An arginine on a loop, with an isoleucine on one side and an alanine on the other, offers an antibody both a positive charge and a long aliphatic stem to pack against. It belongs to the target, an Anaphase-promoting complex subunit 4 WD40 domain-containing protein from rosids.

The target sequence, possibly a single domain of that protein, is: MIVPKMSPPKAGHGWDVESVDWHPTKALLVSGGKDSLIKLWDAKSGRELCSIHGHKNVVLCVKWNQNGNWVLTASKDQIIKLYDIRAMKELQSFRGHQKDVTC

The starting antibody Fv is: VH: EVQLQQSGAELVKPGASVKLSCTASGFSITDVLMHWVKQRPEKGLEWIGRILADDDDIKYDPKFQDKATITADTSSNTAYLQLSSLTSEDTAVYYCAGSEFLYIVYWGQGTTLTVSS VL: DIQMTQSPASLSASVGETVTITCRASGNIGNVLAWYQQKQGKSPQLLVYNAKYLKDGVPSRFSGSGSGTQYSLKINSLQPEDFGSYYCQHETSNSSTFGGGTKLEIK

The two are predicted to dock like this:
């Protein structure tokens, strides 16, 4: 898949987008932002597919796993979460010890 | 071609069990949630349950908890619905369906089950 | 569990008319709502996802709207192929619920 030229993730979060990641094999984006939401986007159309209300503070990082079934998220709420996107289901929560979470 | 192909119509006696099948082509059943949906004649759609096939993560509507058993075989790319202790209330068309991001995108053609003494 | 109340249960209309079907959720569903069309003797087909987006190939005379607990499907300028049954649906990771359906018949 080719990377489309677009900016819909910023508009969909209402404020600033902090992190985006391309799905490894599909025209699909995940994003996290200052509104504490995690969003999935159809990259071809720029349409928001769904939102996850999983964190209490800024979502700093979002990342797909290699097979594209899971998304790892990290937030200023000091929590790292793992989601199975197929079922939109939280699999795990991890409590971080430090504020400096990087992608 | 992307499709869900369901097994053929069934005519069974009350008290029996039946196992319906749904085979996916053009995608893997592990990529979606696989659902089963009941529709009695002239009635609406009733959700029975769903499976995430590679995790055997199965959920049922409480009304079907003791009636239905959902399974899947990832090697044959097939989902199954078993219905037990059949009564006339089980006479319906049964659909399999696949959802992506909580929206059903794939529907099977339906299997007609008739329970008749 | 979220319950979906769909209205009307049936509706008669002529070609060229505009109709609106509504769906009420028993709690906030955050626009996780789909609309399906089922023609007589056929499987349902997805029309609208995320409350407002048309699936590819769906004519622009269809539109979805709503938020929170109240949602609508509007069909402008009805065509002969639009008659059939319509269902709203809300899905979570653990469950799915359909509205009771609306049968749209030619007047």
């Amino acid at each position: 898949m080719i990377v489309p030229k677009m900016s819909p993730p910023k508009a969909g979060h209402g404020w600033d987008v902090e992190s985006v990641d391309w799905h490894p094999t599909k025209a699909l984006l995940v994003s996290g932002g200052k509104d504490s939401l995690i969003k999935l986007w159809d990259a071809k159309s720029g349409r928001e597919l769904c939102s996850i209300h999983g964190h209490k503070n800024v979502v700093l990082c979002v990342k797909w796993n290699q097979n594209g079934n899971w998304v790892l998220t990290a937030s200023k709420d000091q929590i790292i979460k793992l989601y199975d996107i197929r079922a939109m289901k939280e699999l795990q929560s991890f409590r971080g010890h430090q504020k400096d979470v990087t992608c | 071609e992307v499709q869900l192909q369901q097994s053929g119509a069934e005519l069974v006696k009350p008290g029996a069990s039946v196992k319906l099948s749904c085979t996916a082509s053009g995608f893997s059943i592990t990529d979606v949630l696989m659902h089963w949906v009941k529709q009695r004649p002239e009635k609406g759609l009733e959700w029975i349950g769903r499976i995430l096939a590679d995790d055997d993560d199965i959920k049922y509507d409480p009304k079907f908890q003791d009636k239905a058993t959902i399974t899947a075989d990832t090697s044959s790319n097939t989902a199954y619905l078993q219905l037990s202790s059949l009564t006339s209330e089980d006479t319906a068309v049964y659909y399999c369906a696949g959802s992506e991001f909580l929206y059903i995108v794939y529907w099977g053609q339906g299997t007609t089950l008739t329970v008749s003494s | 569990d979220i319950q979906m109340t769909q209205s009307p249960a049936s509706l008669s209309a002529s070609v060229g008319e505009t109709v609106t079907i509504t769906c009420r959720a028993s709690g906030n569903i955050g626009n996780v709502l789909a609309w399906y069309q089922q023609k007589q003797g056929k499987s349902p087909q997805l029309l609208v996802y995320n409350a407002k987006y048309l699936k590819d190939g769906v004519p622009s005379r269809f539109s979805g709207s709503g938020s929170g607990t109240q949602y609508s499907l509007k069909i402008n300028s009805l065509q002969p192929e639009d008659f059939g049954s319509y269902y709203c649906q809300h899905e979570t990771s653990n469950s799915s619920t359909f509205g009771g359906g609306t049968k749209l018949e030619i007047k």

Every structure and outcome here is computed, and none comes from a binding experiment. Numbering runs sequentially along each chain and follows no antibody scheme.

At the start, the arginine, target R86, forms salt bridges with heavy-chain D54 and D55, rests against heavy-chain L52 and hydrogen-bonds to the backbone of heavy-chain T30. Heavy-chain F101 covers a hydrophobic patch, while the light chain engages target R47. Each candidate is made from, and compared with, the best design so far, called the reference.

The first candidate, heavy-chain L52V, is predicted to weaken binding greatly. In CDR-H2, leucine lies against target R86. Valine is shorter and branches closer to the backbone, so it may not reach the arginine, although the new complex is too uncertain to show this.

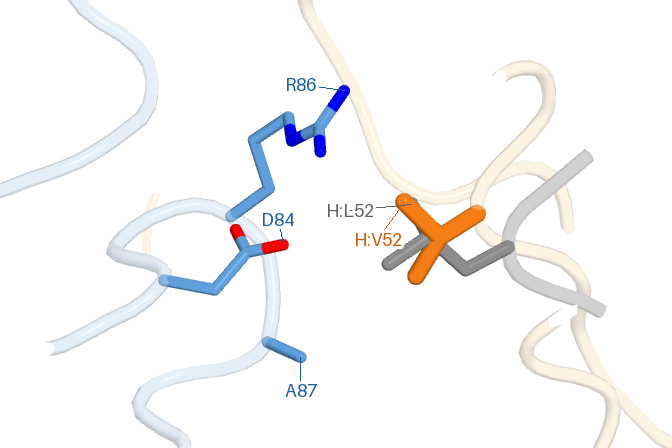
Heavy-chain L52V is shown with the old side chain in gray, the new in orange, and target D84, R86 and A87 in blue. These views use one predicted model apiece and draw its polar contacts as dashes; the description keeps to bonds found in a majority of the models.

With heavy-chain D54N, predicted affinity is far lower. Asparagine keeps the shape of aspartate but lacks the charge needed for the salt bridge to target R86. No reliable binding geometry emerges, and the missing charge is the likely cause.

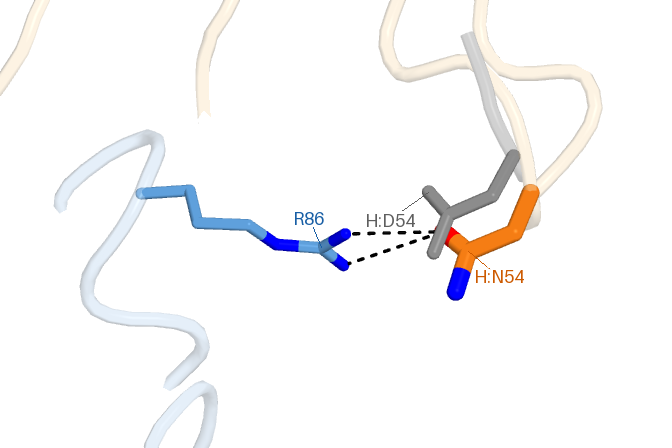
Heavy-chain D54N is shown beside target R86.

Combining heavy-chain T30D with light-chain Y53G gives a candidate that is inferior by the score. Heavy-chain position 30 keeps its hydrogen bond to target R86, which uses the backbone. Glycine, however, only grazes target R47 where the tyrosine ring packs, and light-chain Y49 loses its hydrogen bond to that arginine. Light-chain N50 gains packing on target L49. The looser hold on the arginine is a plausible cause, but the two changes are not separated.

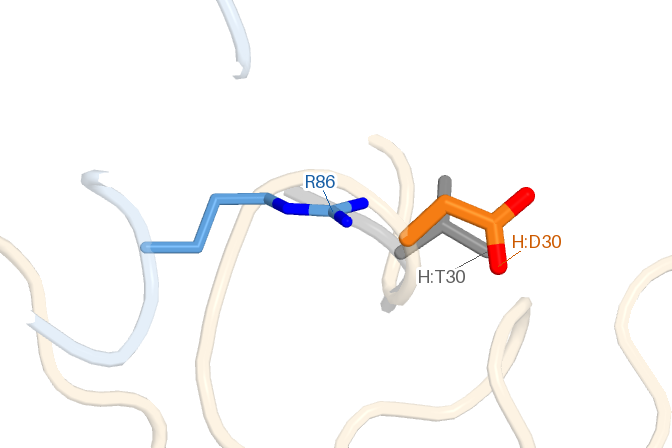
Heavy-chain T30D is shown with target R86.

Light-chain Y53D is predicted to weaken binding sharply. An aspartate near target R47 might seem a natural partner, yet the antibody can no longer be placed with confidence. Apparently an opposite charge cannot replace the broad face of the ring.

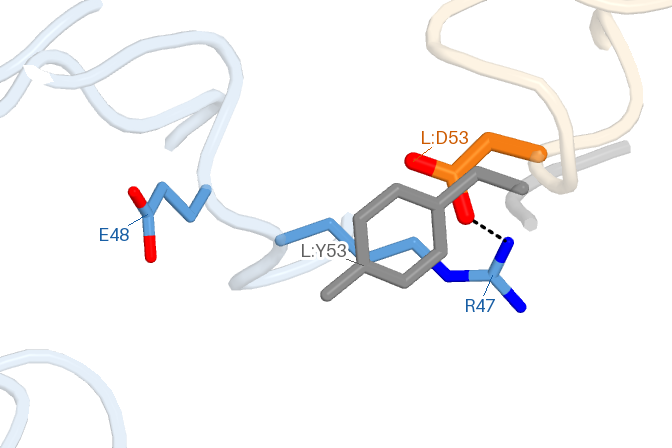
Light-chain Y53D is shown near target R47 and E48.

Heavy-chain D55T is predicted to strengthen binding. The aspartate bridges to target R86 but also sits near the negative charge of target D84. Neutral threonine gives up the bridge, only brushing the arginine, and removes the repulsion. Light-chain S93 also loses its packing on target A87. Relief of the repulsion probably outweighs these losses, and this candidate becomes the reference.

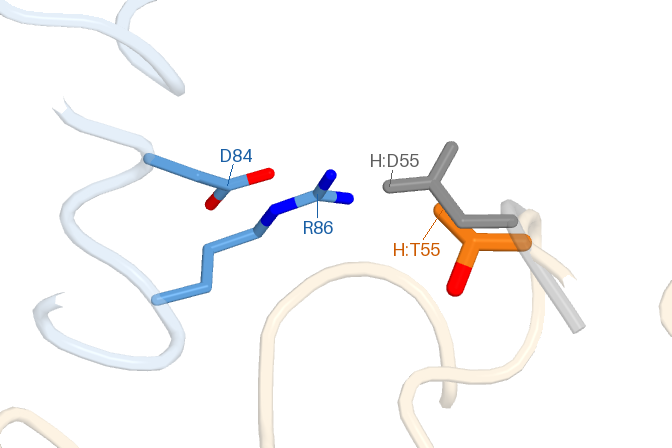
Heavy-chain D55T is shown with target D84 and R86.

Predicted affinity is lower when light-chain K55A and S96A are made together. Neither position, in CDR-L2 and CDR-L3 respectively, touches the target consistently before or after, so the contacts do not explain the result.

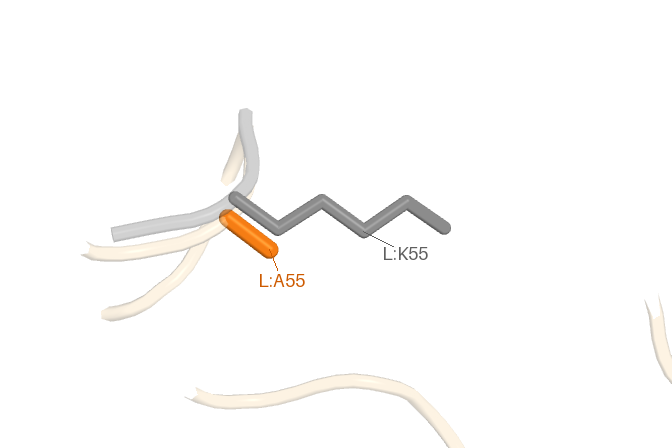
Light-chain K55A is shown, with no target residue close enough to draw.

Pairing heavy-chain S28T with light-chain S96A leaves predicted affinity about the same. Both positions lack a lasting contact with the target in either form, which is consistent with so little effect. Neither change is kept.

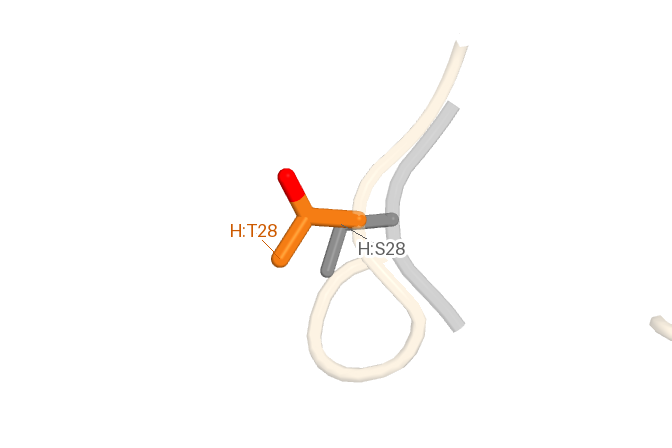
Heavy-chain S28T is shown, with no target residue near enough to appear.

The candidate carrying heavy-chain Y103R and light-chain K55A is far superior by the score. In CDR-H3, arginine only skims target L49, as tyrosine does, and light-chain position 55 still makes no steady contact. The visible gain lies elsewhere, in a hydrogen bond from light-chain N50 to the backbone of target L49. The loops may settle differently, but neither change is tested alone, so the credit belongs to the pair. Both join heavy-chain D55T in the new reference.

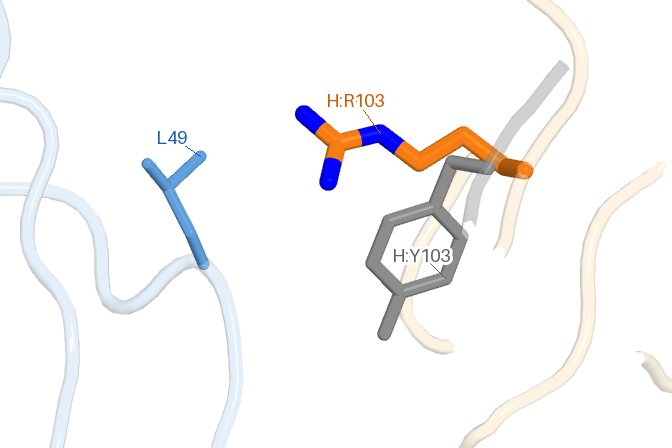
Heavy-chain Y103R is shown beside target L49.

Heavy-chain L52W makes predicted affinity much lower. Where leucine packs only against target R86, tryptophan spreads over target D84, R86, A87 and K89. Meanwhile heavy-chain F101 loses target L28, heavy-chain L102 loses target M88, and heavy-chain R50 comes near the like charge of target K89. The bulky ring seems to gain its contacts by disturbing the fit elsewhere. Together with the valine result, this suggests a space suited to leucine's size.

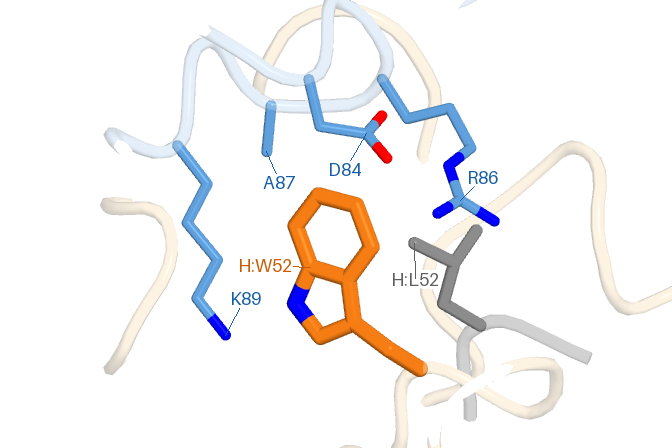
Heavy-chain L52W is shown among target D84, R86, A87 and K89.

Together, heavy-chain D57N and light-chain L54Q are predicted to weaken binding. Asparagine loses the salt bridge to target K89, whereas glutamine preserves the backbone hydrogen bond to target R47. Heavy-chain L33 gains packing on target R86, and heavy-chain F101 slips off target C50. The lost bridge is a reasonable explanation, though the light-chain change may also contribute.

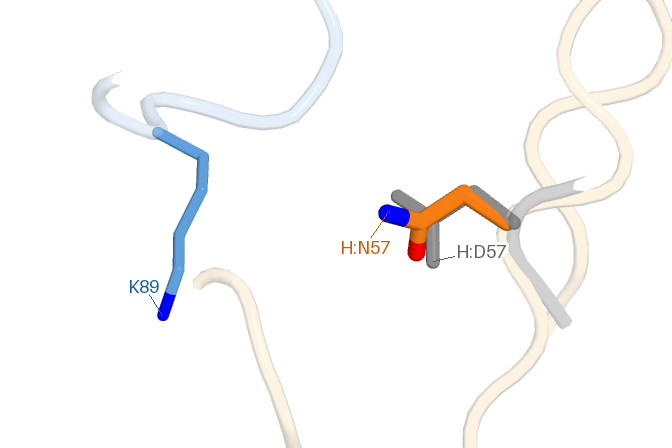
Heavy-chain D57N is shown with target K89.

A candidate with light-chain N50Q and S93G is level with the reference by the score. Asparagine hydrogen-bonds to the backbone of target E48 and L49; the longer glutamine keeps the bond to L49 and packs against that residue. Glycine, like serine, lies at the fringe near target A87, and heavy-chain L33 gains contact with target R86. These small exchanges may cancel, and the reference stands.

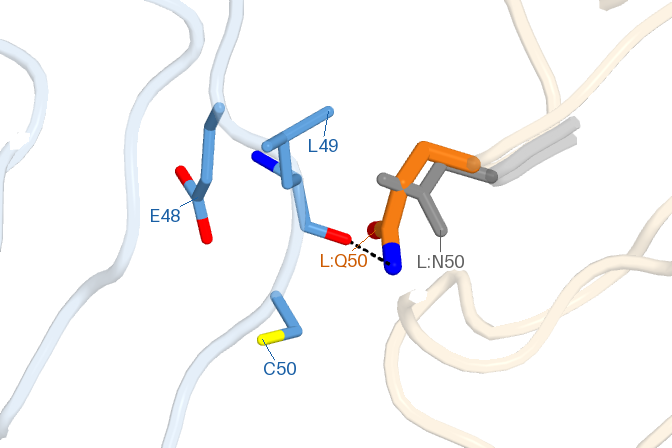
Light-chain N50Q is shown alongside target E48, L49 and C50.

Light-chain Y53L is far inferior by the score. Leucine still lies against target R47, but the hydrogen bond from light-chain Y49 to that arginine disappears. Hydrophobic contact alone thus seems insufficient. A flat aromatic ring can interact favorably with a guanidinium group in a way that a branched aliphatic chain cannot.

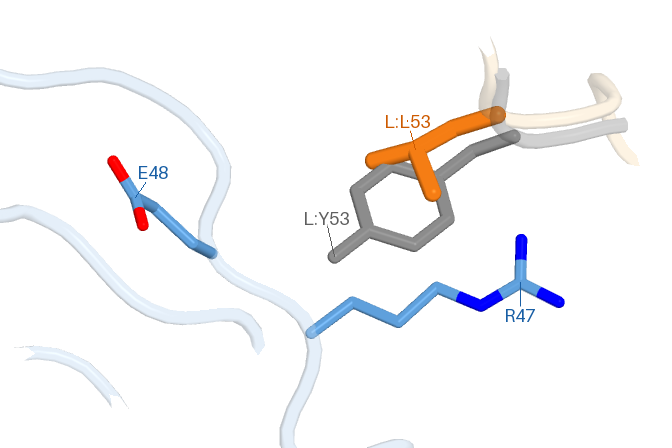
Light-chain Y53L is shown with target R47 and E48.

When heavy-chain D31T accompanies light-chain S93D, predicted affinity is far lower. Heavy-chain position 31 stays in glancing contact with target R86, the new light-chain aspartate packs against target A87, and heavy-chain L33 gains packing on target R86. These contacts do not account for the decline. Removing a negative charge near the arginine, or placing one against a nonpolar surface, could each be costly.

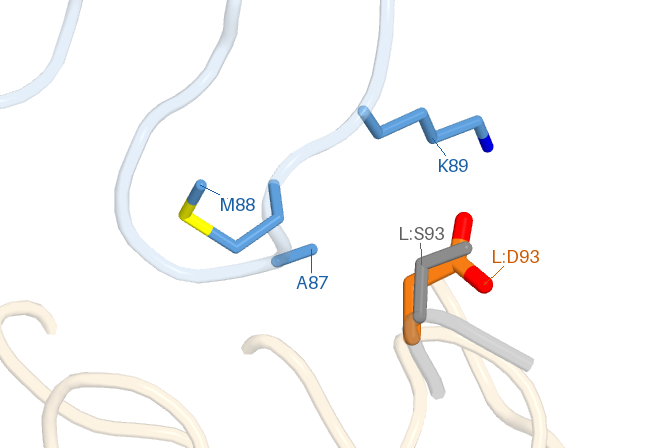
Light-chain S93D is shown near target A87, M88 and K89.

Heavy-chain R103V with light-chain Y53L is predicted to weaken binding greatly. Valine loses the faint contact with target L49, and leucine only brushes target R47 and E48. Light-chain N50 loses its bond to the backbone of target E48, while light-chain S93 gains packing on target A87. Because light-chain Y53L is very damaging alone, this pair says little about the valine.

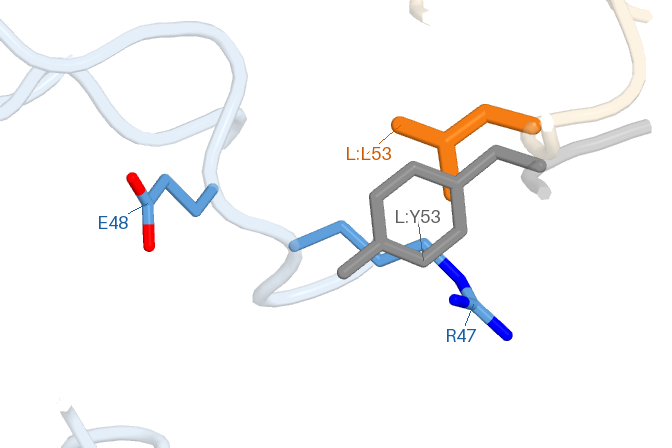
Light-chain Y53L, one change of this pair, is shown with target R47 and E48.

For light-chain Y53M, predicted affinity is lower. The flexible methionine makes only marginal contact with target R47, and light-chain N50 again loses its bond to the backbone of target E48. Like glycine, aspartate and leucine, methionine lacks an aromatic ring, which may be their common shortcoming.

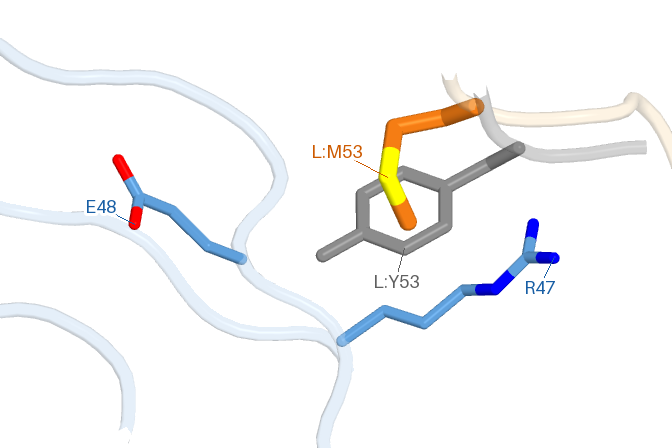
Light-chain Y53M is shown beside target R47 and E48.

The best design overall carries heavy-chain D55T, heavy-chain Y103R and light-chain K55A. Its predicted affinity is far higher than that of the start, and its interface is modelled with confidence, although heavy-chain K59 lies near the like charge of target K89.

Its sequence is: VH: EVQLQQSGAELVKPGASVKLSCTASGFSITDVLMHWVKQRPEKGLEWIGRILADTDDIKYDPKFQDKATITADTSSNTAYLQLSSLTSEDTAVYYCAGSEFLRIVYWGQGTTLTVSS VL: DIQMTQSPASLSASVGETVTITCRASGNIGNVLAWYQQKQGKSPQLLVYNAKYLADGVPSRFSGSGSGTQYSLKINSLQPEDFGSYYCQHETSNSSTFGGGTKLEIK

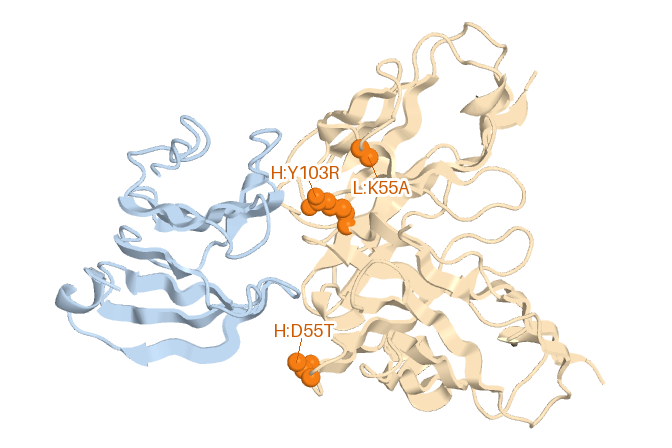
The final complex is shown with the target in pale blue, the binder in pale orange, and the side chains that differ from the start as orange spheres.

The predictions favor a binder that holds the target's two interface arginines in different ways. Target R86 is best served by a negative charge at heavy-chain 54 and a leucine at heavy-chain 52, with a backbone hydrogen bond from heavy-chain 30. Target R47 is best served by tyrosine at light-chain 53, supported by hydrogen bonds from light-chain Y49 and the backbone of light-chain 54. Heavy-chain F101 covers target L28, L40, L49, C50 and I85, while heavy-chain L33 and L102 meet target A87 and M88, although no candidate tests these hydrophobic positions.

Paired changes give more tentative support to an aspartate at heavy-chain 57 facing target K89, and they leave room for either amide side chain at light-chain 50. The predictions also favor neutral threonine at heavy-chain 55, and heavy-chain R103 together with light-chain A55. They disfavor a negative charge beside target D84, a smaller or much bulkier side chain at heavy-chain 52, loss of the charge at heavy-chain 54, and removal of the ring at light-chain 53.